Mutational analysis of an antibody Fv against a DUF3060 domain-containing protein

The target was a DUF3060 domain-containing protein from Mycobacteriaceae, possibly a single domain of it.

Target sequence: MNWTTVAGALATCVVTIAVTPAAPPPAAHAKNGDTHVTGQGLEQTLDCNESTLIVNGTSNIVTAKGTCWAVTVMGSSNTVVADTVVNDITVYGWDATVFYKNGDPFIWDRGRELGMVNRIQRVGP

Starting Fv: VH: QVQLQQSGAELVKPGASVKISCKASGVTFTDYFMNWVKQRPGKGLEWIGQIDPGSGYANYNGKFKGKATLTADKSSSTAYMQLSSLSSEDSAVYFCARQGGDEEYVGMDYWGQGTSVTVSS VL: DIQMTQTTSSLSASLGDRVTISCRASQDINDFLNWYQQKPDGTVKLLIYYASKLQSGVPSRFSGSGSGTDYSLTISNLEQEDIATYFCQQDLRFPLTFGGGTKLEIK

Predicted complex (target, then binder):
Amino acid sequence: MNWTTVAGALATCVVTIAVTPAAPPPAAHAKNGDTHVTGQGLEQTLDCNESTLIVNGTSNIVTAKGTCWAVTVMGSSNTVVADTVVNDITVYGWDATVFYKNGDPFIWDRGRELGMVNRIQRVGP
Amino acid sequence: QVQLQQSGAELVKPGASVKISCKASGVTFTDYFMNWVKQRPGKGLEWIGQIDPGSGYANYNGKFKGKATLTADKSSSTAYMQLSSLSSEDSAVYFCARQGGDEEYVGMDYWGQGTSVTVSS
Amino acid sequence: DIQMTQTTSSLSASLGDRVTISCRASQDINDFLNWYQQKPDGTVKLLIYYASKLQSGVPSRFSGSGSGTDYSLTISNLEQEDIATYFCQQDLRFPLTFGGGTKLEIK
Repeated sequence: MNWTTVAGALATCVVTIAVTPAAPPPAAHAKNGDTHVTGQGLEQTLDCNESTLIVNGTSNIVTAKGTCWAVTVMGSSNTVVADTVVNDITVYGWDATVFYKNGDPFIWDRGRELGMVNRIQRVGP
Repeated sequence: QVQLQQSGAELVKPGASVKISCKASGVTFTDYFMNWVKQRPGKGLEWIGQIDPGSGYANYNGKFKGKATLTADKSSSTAYMQLSSLSSEDSAVYFCARQGGDEEYVGMDYWGQGTSVTVSS
Repeated sequence: DIQMTQTTSSLSASLGDRVTISCRASQDINDFLNWYQQKPDGTVKLLIYYASKLQSGVPSRFSGSGSGTDYSLTISNLEQEDIATYFCQQDLRFPLTFGGGTKLEIK
């Protein structure tokens, strides 16, 4: 369960928010930019290569090898199985599943904050 | 120790509804998703859906949308499943099963004893 | 949906035998395969999760193996209390799905 802070919501595009749900850690940079998977029913295995993996669309399954700087999941019913995630796992969608094996990322389930169900879990060694 | 105690057997008529309870003890109820599983006699197991007791949001197997409704009462640590418009195909044993683990993945690690529902014509 | 197939619906074996139960997924499930035991009285417990991890309290004579689409549960040194039906279940993608079960009897 993510922790929460007592704060109000900002209705602007300002990325630094002093209010409302638990804030994510300070922004950090992926070493190798972004890796995008967007589609419907795709099954992909890829090397994250220290990028931020961004998955959008519906019912995609992504097996991410190597090290992901971060993982961001949008859309619905998407599944990510990641070897290593360094900075964060952030889920905006619903019915998503993110499994990760290594790393100590900050977990931010934005979908659950909106009453949606996602599963974000470590798979132990 | 974790226990899931389900309500007793039901004998119901076609077209009726039934509501099955699953009371959790020995665990913080809102920390774990609760699954519901159907087993017809001599048949395999079918996953009905999963509820987050903290938010009340449920994810359903599309096969059971419109048939099953999952709810949870945090104050009594009890999950519920309502089955509507019952037919003979709904005669089965129904289990609740806790999704194990918090941050660490585990399967469905504790199961209720099952509730038999018999729909007689 | 991911279909799970246990082609052997029943097995008979002797006490002390080594028994292997197979399970096949219709697509790669990345080791997100669990095994459950259902005793004759209907009670269900988790034996193995993530293909090969032994659940707490389960005897070490139970082990899981496999990868991709093909998985197995092995019971070494079969005991009387192992009379049960064994189900595999994939946990990678919703809807969660189970194999048809393999009933184990002691002859």

All structures and binding outcomes were predicted by computer, and none was measured. Residues are numbered sequentially along each chain, with H: and L: marking the antibody's heavy and light chains and no prefix for the target.

The first mutant, L:Y50L in CDR-L2, was a poorer predicted binder than the starting sequence, which remained the parent. Leucine still packed on V123, as tyrosine had, but the pose shifted. H:E103 lost its backbone hydrogen bond with R122, and L:N30 left V81. The shorter, branched side chain may have supported the original orientation less well.

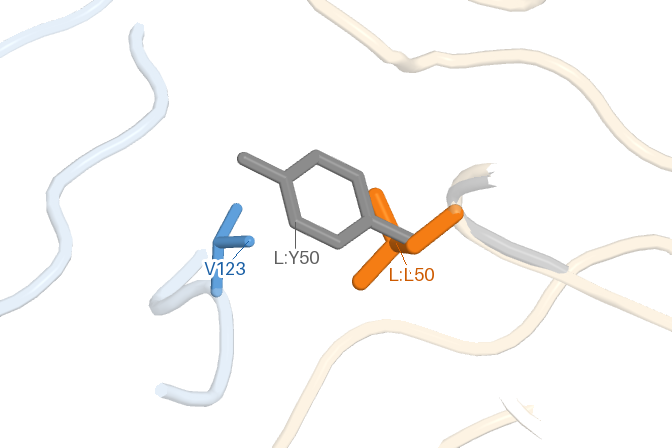
L:Y50L beside V123, with the old binder laid onto the new pose, the old side chain in gray, the new one in orange and target residues in blue. Only one of the repeated predictions is pictured each time, with dashes for its possible hydrogen bonds; the text follows the consensus of the predictions, so the two can differ.

H:G101Q, in CDR-H3, came out ahead in the prediction and became the parent sequence. Glycine had only grazed Q121, whereas glutamine hydrogen-bonded to R112 in a target helix. Its amide probably helped by reaching a polar partner that glycine could not. Nearby, H:F33 gained packing on R119 and H:D52 on V117, while H:Y57 exchanged its contact with G115 for a hydrogen bond to D95.

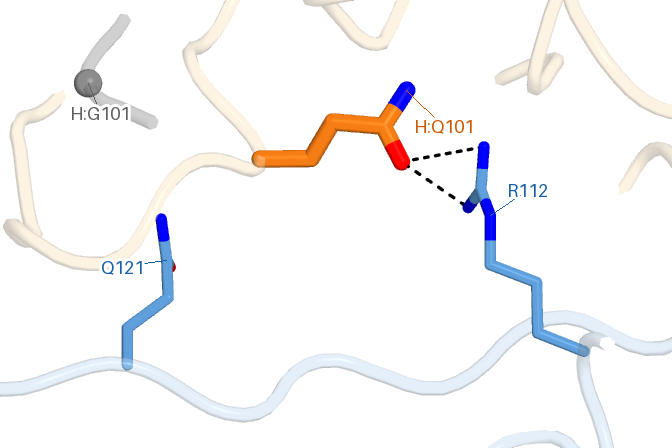
H:G101Q with R112 and Q121, the old binder laid onto the new pose.

Together, H:E103T, H:E104R, L:K53Q and L:L92I were predicted to be very harmful and were not kept. The first three positions had hydrogen-bonded to the backbone of the target's C-terminal residues, R122, G124 and P125, and now made no stable contact. L:I92 lay against Y92, away from the leucine's partners I61, T79 and R119. The Fv had shifted on the target, and no single mutation could be blamed.

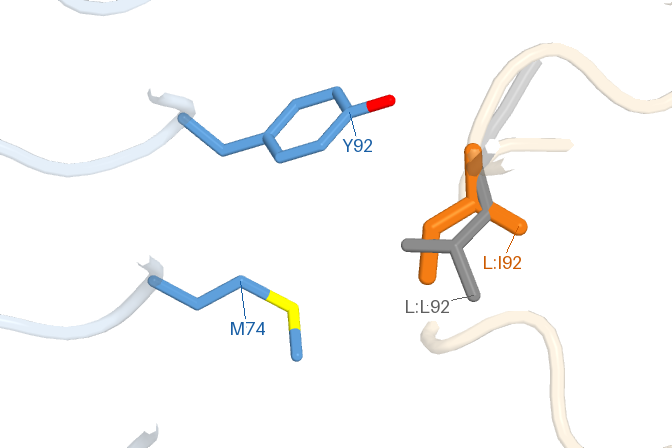
L:L92I with M74 and Y92, the old binder laid onto the new pose.

The predicted effect of H:G100P with L:F94Y was positive, and both entered the parent sequence. Proline preserved the backbone hydrogen bond to Q121 and may have stiffened CDR-H3. In CDR-L3, tyrosine packed on R119 as phenylalanine had and added a hydrogen bond to it. Either change could have supplied the gain.

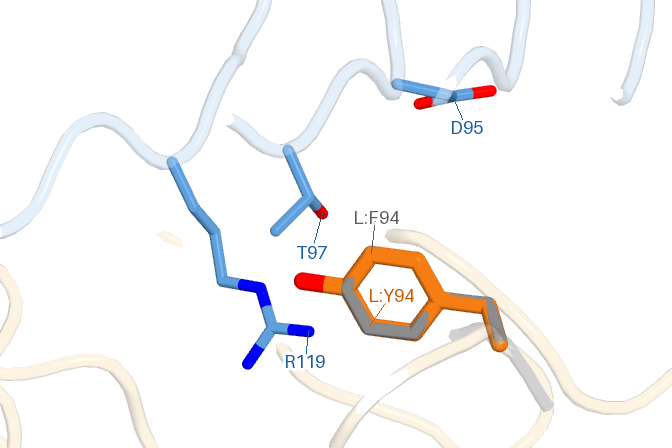
L:F94Y with D95, T97 and R119.

A mutant carrying H:D102N and H:E104P came out behind in the prediction, leaving the parent unchanged. Asparagine kept the backbone hydrogen bond to Q121, and proline, like glutamate, only brushed the target. Although H:Y105 gained packing on V123, H:E103 lost its backbone pairing with R122. Proline may have constrained the loop unfavorably beside that bond.

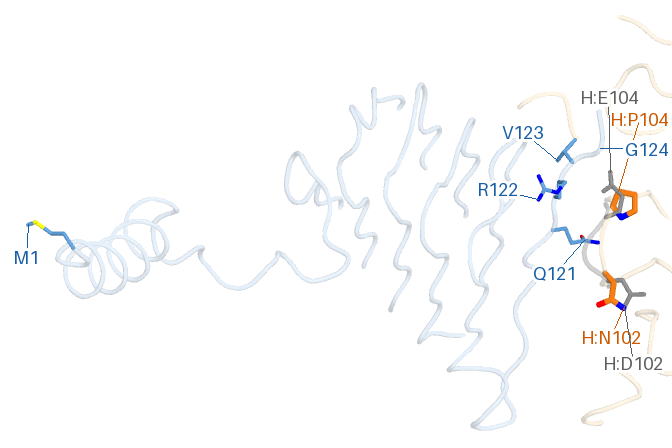
H:E104P and H:D102N with M1 and Q121 to G124.

Combining H:D102G, H:E104D, L:N30Q and L:R93L gave a better predicted binder, and all four were carried forward. H:G102 retained the backbone bond to Q121, H:D104 remained peripheral, and L:Q30 kept the hydrogen bond to T63 and packing on V81. The clearest change was at L:93, where arginine's hydrogen bond to the S59 backbone gave way to leucine packing on I61 and T79. A nonpolar side chain plausibly suited this strand surface, though its contribution was not isolated. Elsewhere, H:Y105 gained packing on V123 and L:Y50 on G124, while L:Q27 lost E43 and L:L92 lost T79.

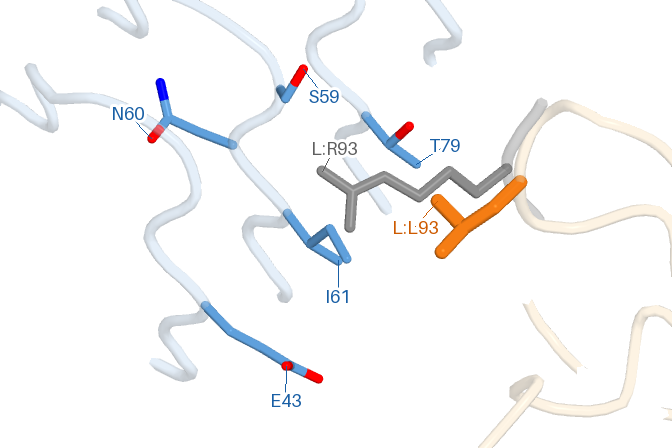
L:R93L with E43, S59, N60, I61 and T79.

The set H:P100Q, H:Y105F, L:L93P and L:Y94P was predicted to be harmful and was discarded. The backbone bonds to Q121 and R122 survived, but H:F105 no longer packed on V123, L:P93 lost T79, and L:P94 scarcely reached R119. H:Y57 also released D95 and V117, although it picked up G115 and H:N59 took over at D95. Thinner packing in both CDR3 loops was a likely cause.

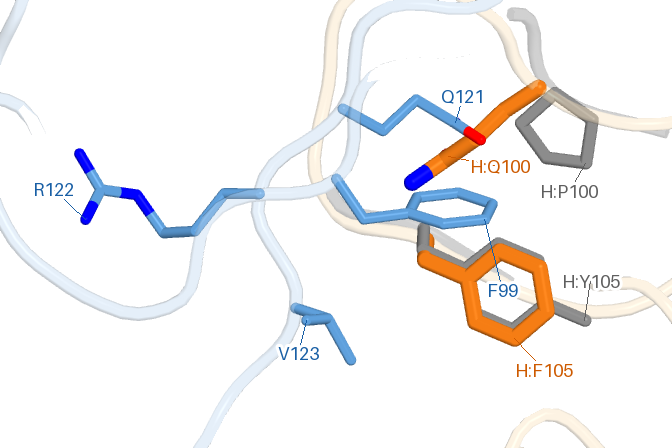
H:Y105F and H:P100Q with F99, Q121, R122 and V123.

With H:F33M, H:Y57R, H:N59D and H:Y105R, the mutant fell far behind in the prediction and was dropped. H:M33 held V117 but not R119, H:R57 lost tyrosine's hold on D95 and V117, and H:R105 found no lasting contact in place of F99, Q121, R122 and V123. H:D59 formed a new salt bridge with R119, but the pose moved and H:Q101 lost R112. One added ion pair apparently could not offset the removal of three aromatic side chains.

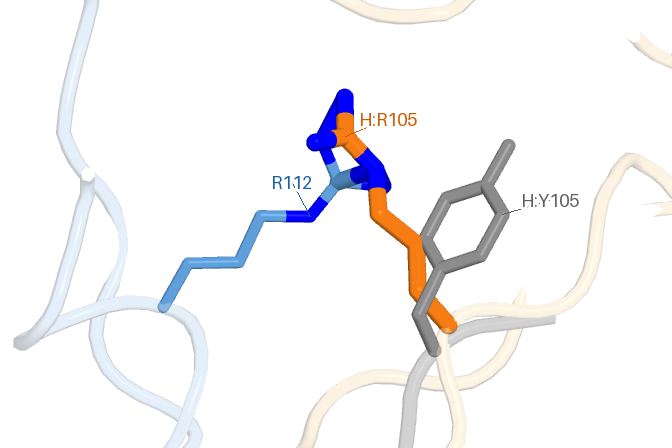
H:Y105R with R112, the old binder laid onto the new pose.

H:Y57D, H:Y105R, L:Y50F and L:K53L produced a much poorer predicted binder, so the parent stood. Both light-chain positions kept their packing on the target's C-terminal loop. H:D57 still touched V117 but lost D95, an unlikely partner for another acid. Here H:R105 retained tyrosine's contacts and hydrogen-bonded to Q121, but brought a positive charge close to R119. Charge mismatch may have contributed, since the packing changed little for so large a decline.

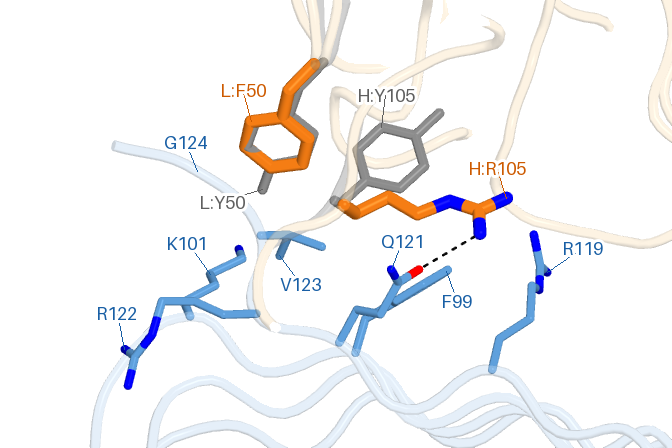
H:Y105R and L:Y50F with F99, K101, R119 and Q121 to G124.

The predicted effect of H:F33I with L:D91R was strongly negative, and neither was retained. In the parent, H:F33 packed on V117 and R119, and L:D91 held R119 through a salt bridge and a backbone hydrogen bond. The mutant could not be placed reliably, so its contacts were unknown. Reversing the charge opposite R119 was a plausible cause, but the lost aromatic ring may also have mattered.

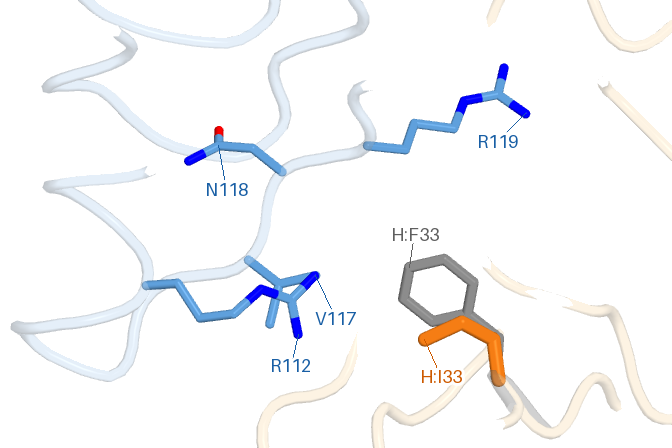
H:F33I with R112, V117, N118 and R119, the mutant laid onto the parent's pose.

H:Q101Y with H:G102T was predicted to be harmless but of no clear benefit, and the parent was kept. Tyrosine maintained the hydrogen bond to R112, packed on R112 and R119, and paired its backbone with I120. Threonine kept the backbone bond to Q121. These gains may have been offset by the loss of H:F33 packing on R119 and of a salt bridge between H:E103 and R122.

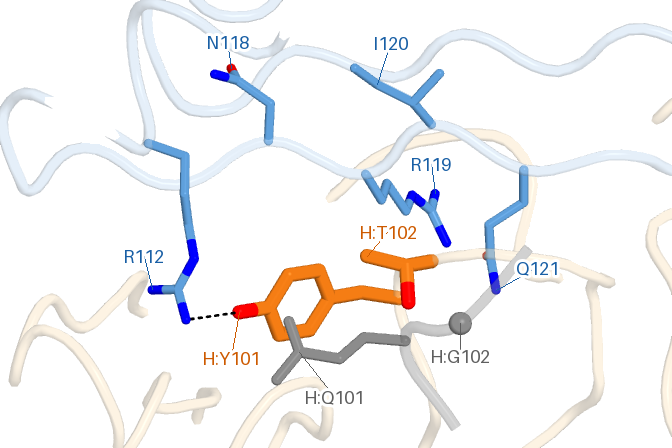
H:Q101Y and H:G102T with R112 and N118 to Q121.

The pair L:Y50W and L:L93S came out behind in the prediction and was set aside. Tryptophan covered V123 and G124 as tyrosine had, whereas serine made only marginal contact with I61 and T79. The lost leucine packing seemed the likelier cause, even though L:Q27 regained its hydrogen bond to E43.

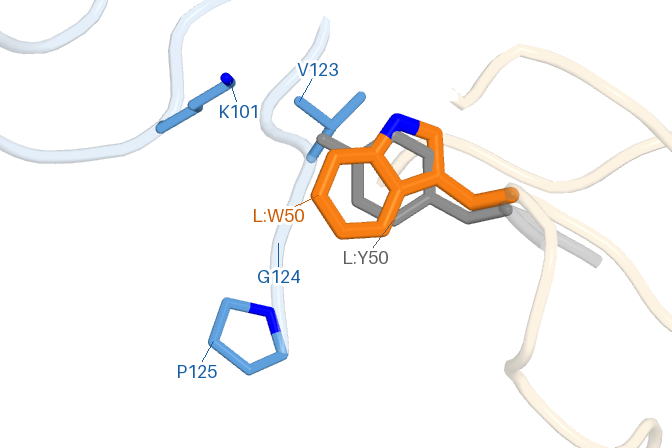
L:Y50W with K101, V123, G124 and P125.

Introducing H:F33W and L:L93W also yielded a poorer predicted binder than the parent, which was retained. H:W33 added Q121 to its packing on V117 and R119, while L:W93 kept I61 but traded T79 for E43. The contacts did not clearly explain the decline, though either ring may have been too bulky.

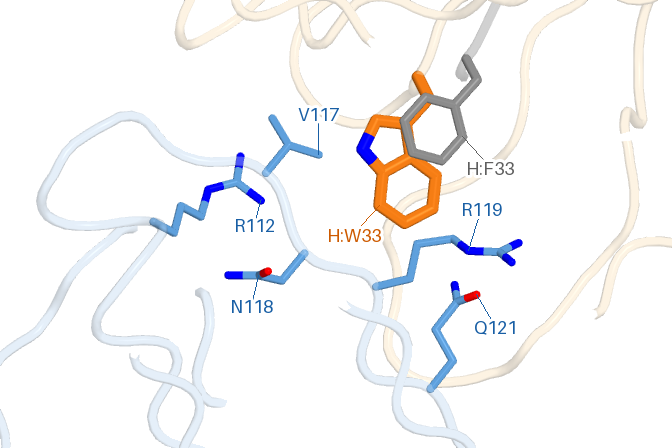
H:F33W with R112, V117, N118, R119 and Q121.

H:Y105E with L:L93D was predicted to be highly harmful and was rejected. No dependable pose emerged. Tyrosine had packed on F99, Q121 and V123, and leucine on I61 and T79, so both mutations probably placed a carboxylate against a largely nonpolar surface.

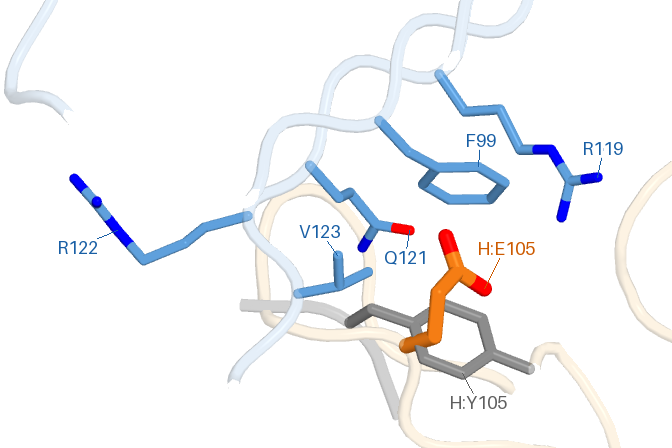
H:Y105E with F99, R119 and Q121 to V123, the mutant laid onto the parent's pose.

Alone, H:Y105E was a far poorer predicted binder and did not replace the parent. Glutamate made only glancing contact with Q121, losing the packing on F99 and V123 and the backbone pairing with R122. The H:E103 salt bridge to R122 and L:Y50 packing on G124 disappeared too. This mutation was thus sufficient for a large predicted loss, suggesting that the tyrosine ring anchored the surrounding contacts.

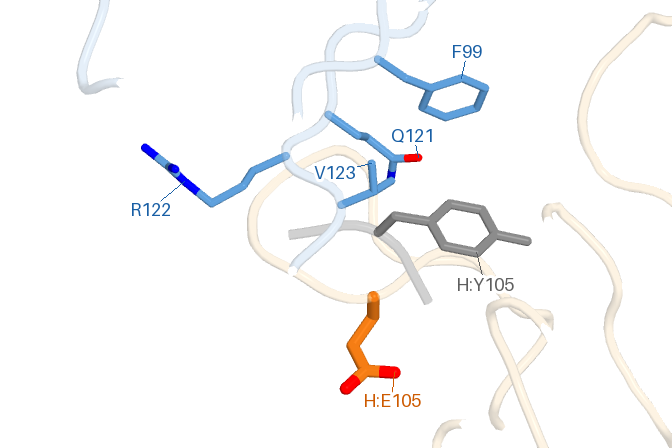
H:Y105E with F99, Q121, R122 and V123.

The best design carried H:G100P, H:G101Q, H:D102G, H:E104D, L:N30Q, L:R93L and L:F94Y. It was a far better predicted binder than the starting Fv, with a confidently modelled interface.

Final Fv: VH: QVQLQQSGAELVKPGASVKISCKASGVTFTDYFMNWVKQRPGKGLEWIGQIDPGSGYANYNGKFKGKATLTADKSSSTAYMQLSSLSSEDSAVYFCARQPQGEDYVGMDYWGQGTSVTVSS VL: DIQMTQTTSSLSASLGDRVTISCRASQDIQDFLNWYQQKPDGTVKLLIYYASKLQSGVPSRFSGSGSGTDYSLTISNLEQEDIATYFCQQDLLYPLTFGGGTKLEIK

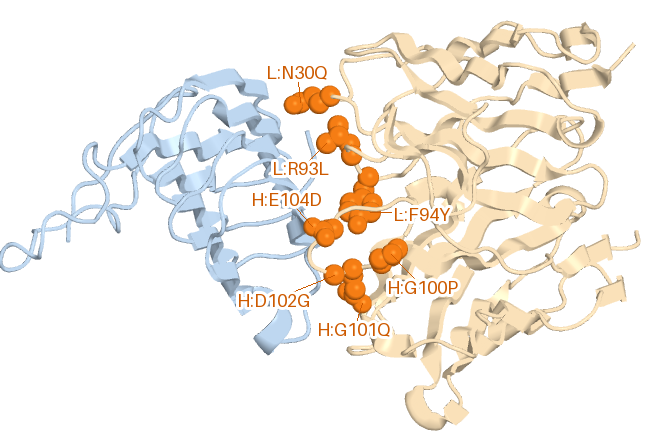
The final complex, with the target in pale blue, the binder in pale orange and side chains that differ from the start as orange spheres.

Overall, the predictions favored a CDR-H3 whose backbone bonded to Q121 and R122, with tyrosine at H:105 packing on F99 and V123. Aromatic residues at L:32 and L:50 completed the cover of that surface. The target's arginines were met by acids, H:D52 at R112, L:D91 at R119 and H:E103 at R122, and R112 also suited a hydrogen-bonding side chain at H:101, either glutamine or tyrosine. The aromatic rings of H:F33, H:Y57 and L:Y94 lay over the V117 and R119 region, and leucine at L:93 was the favored partner for I61 and T79.

The predictions most clearly disfavored glutamate at H:105 and, as a single change, leucine at L:50. Combined mutants argued more tentatively against arginine at H:105 or L:91, charged residues at H:57, proline at H:104, and small, acidic or very bulky side chains at L:93.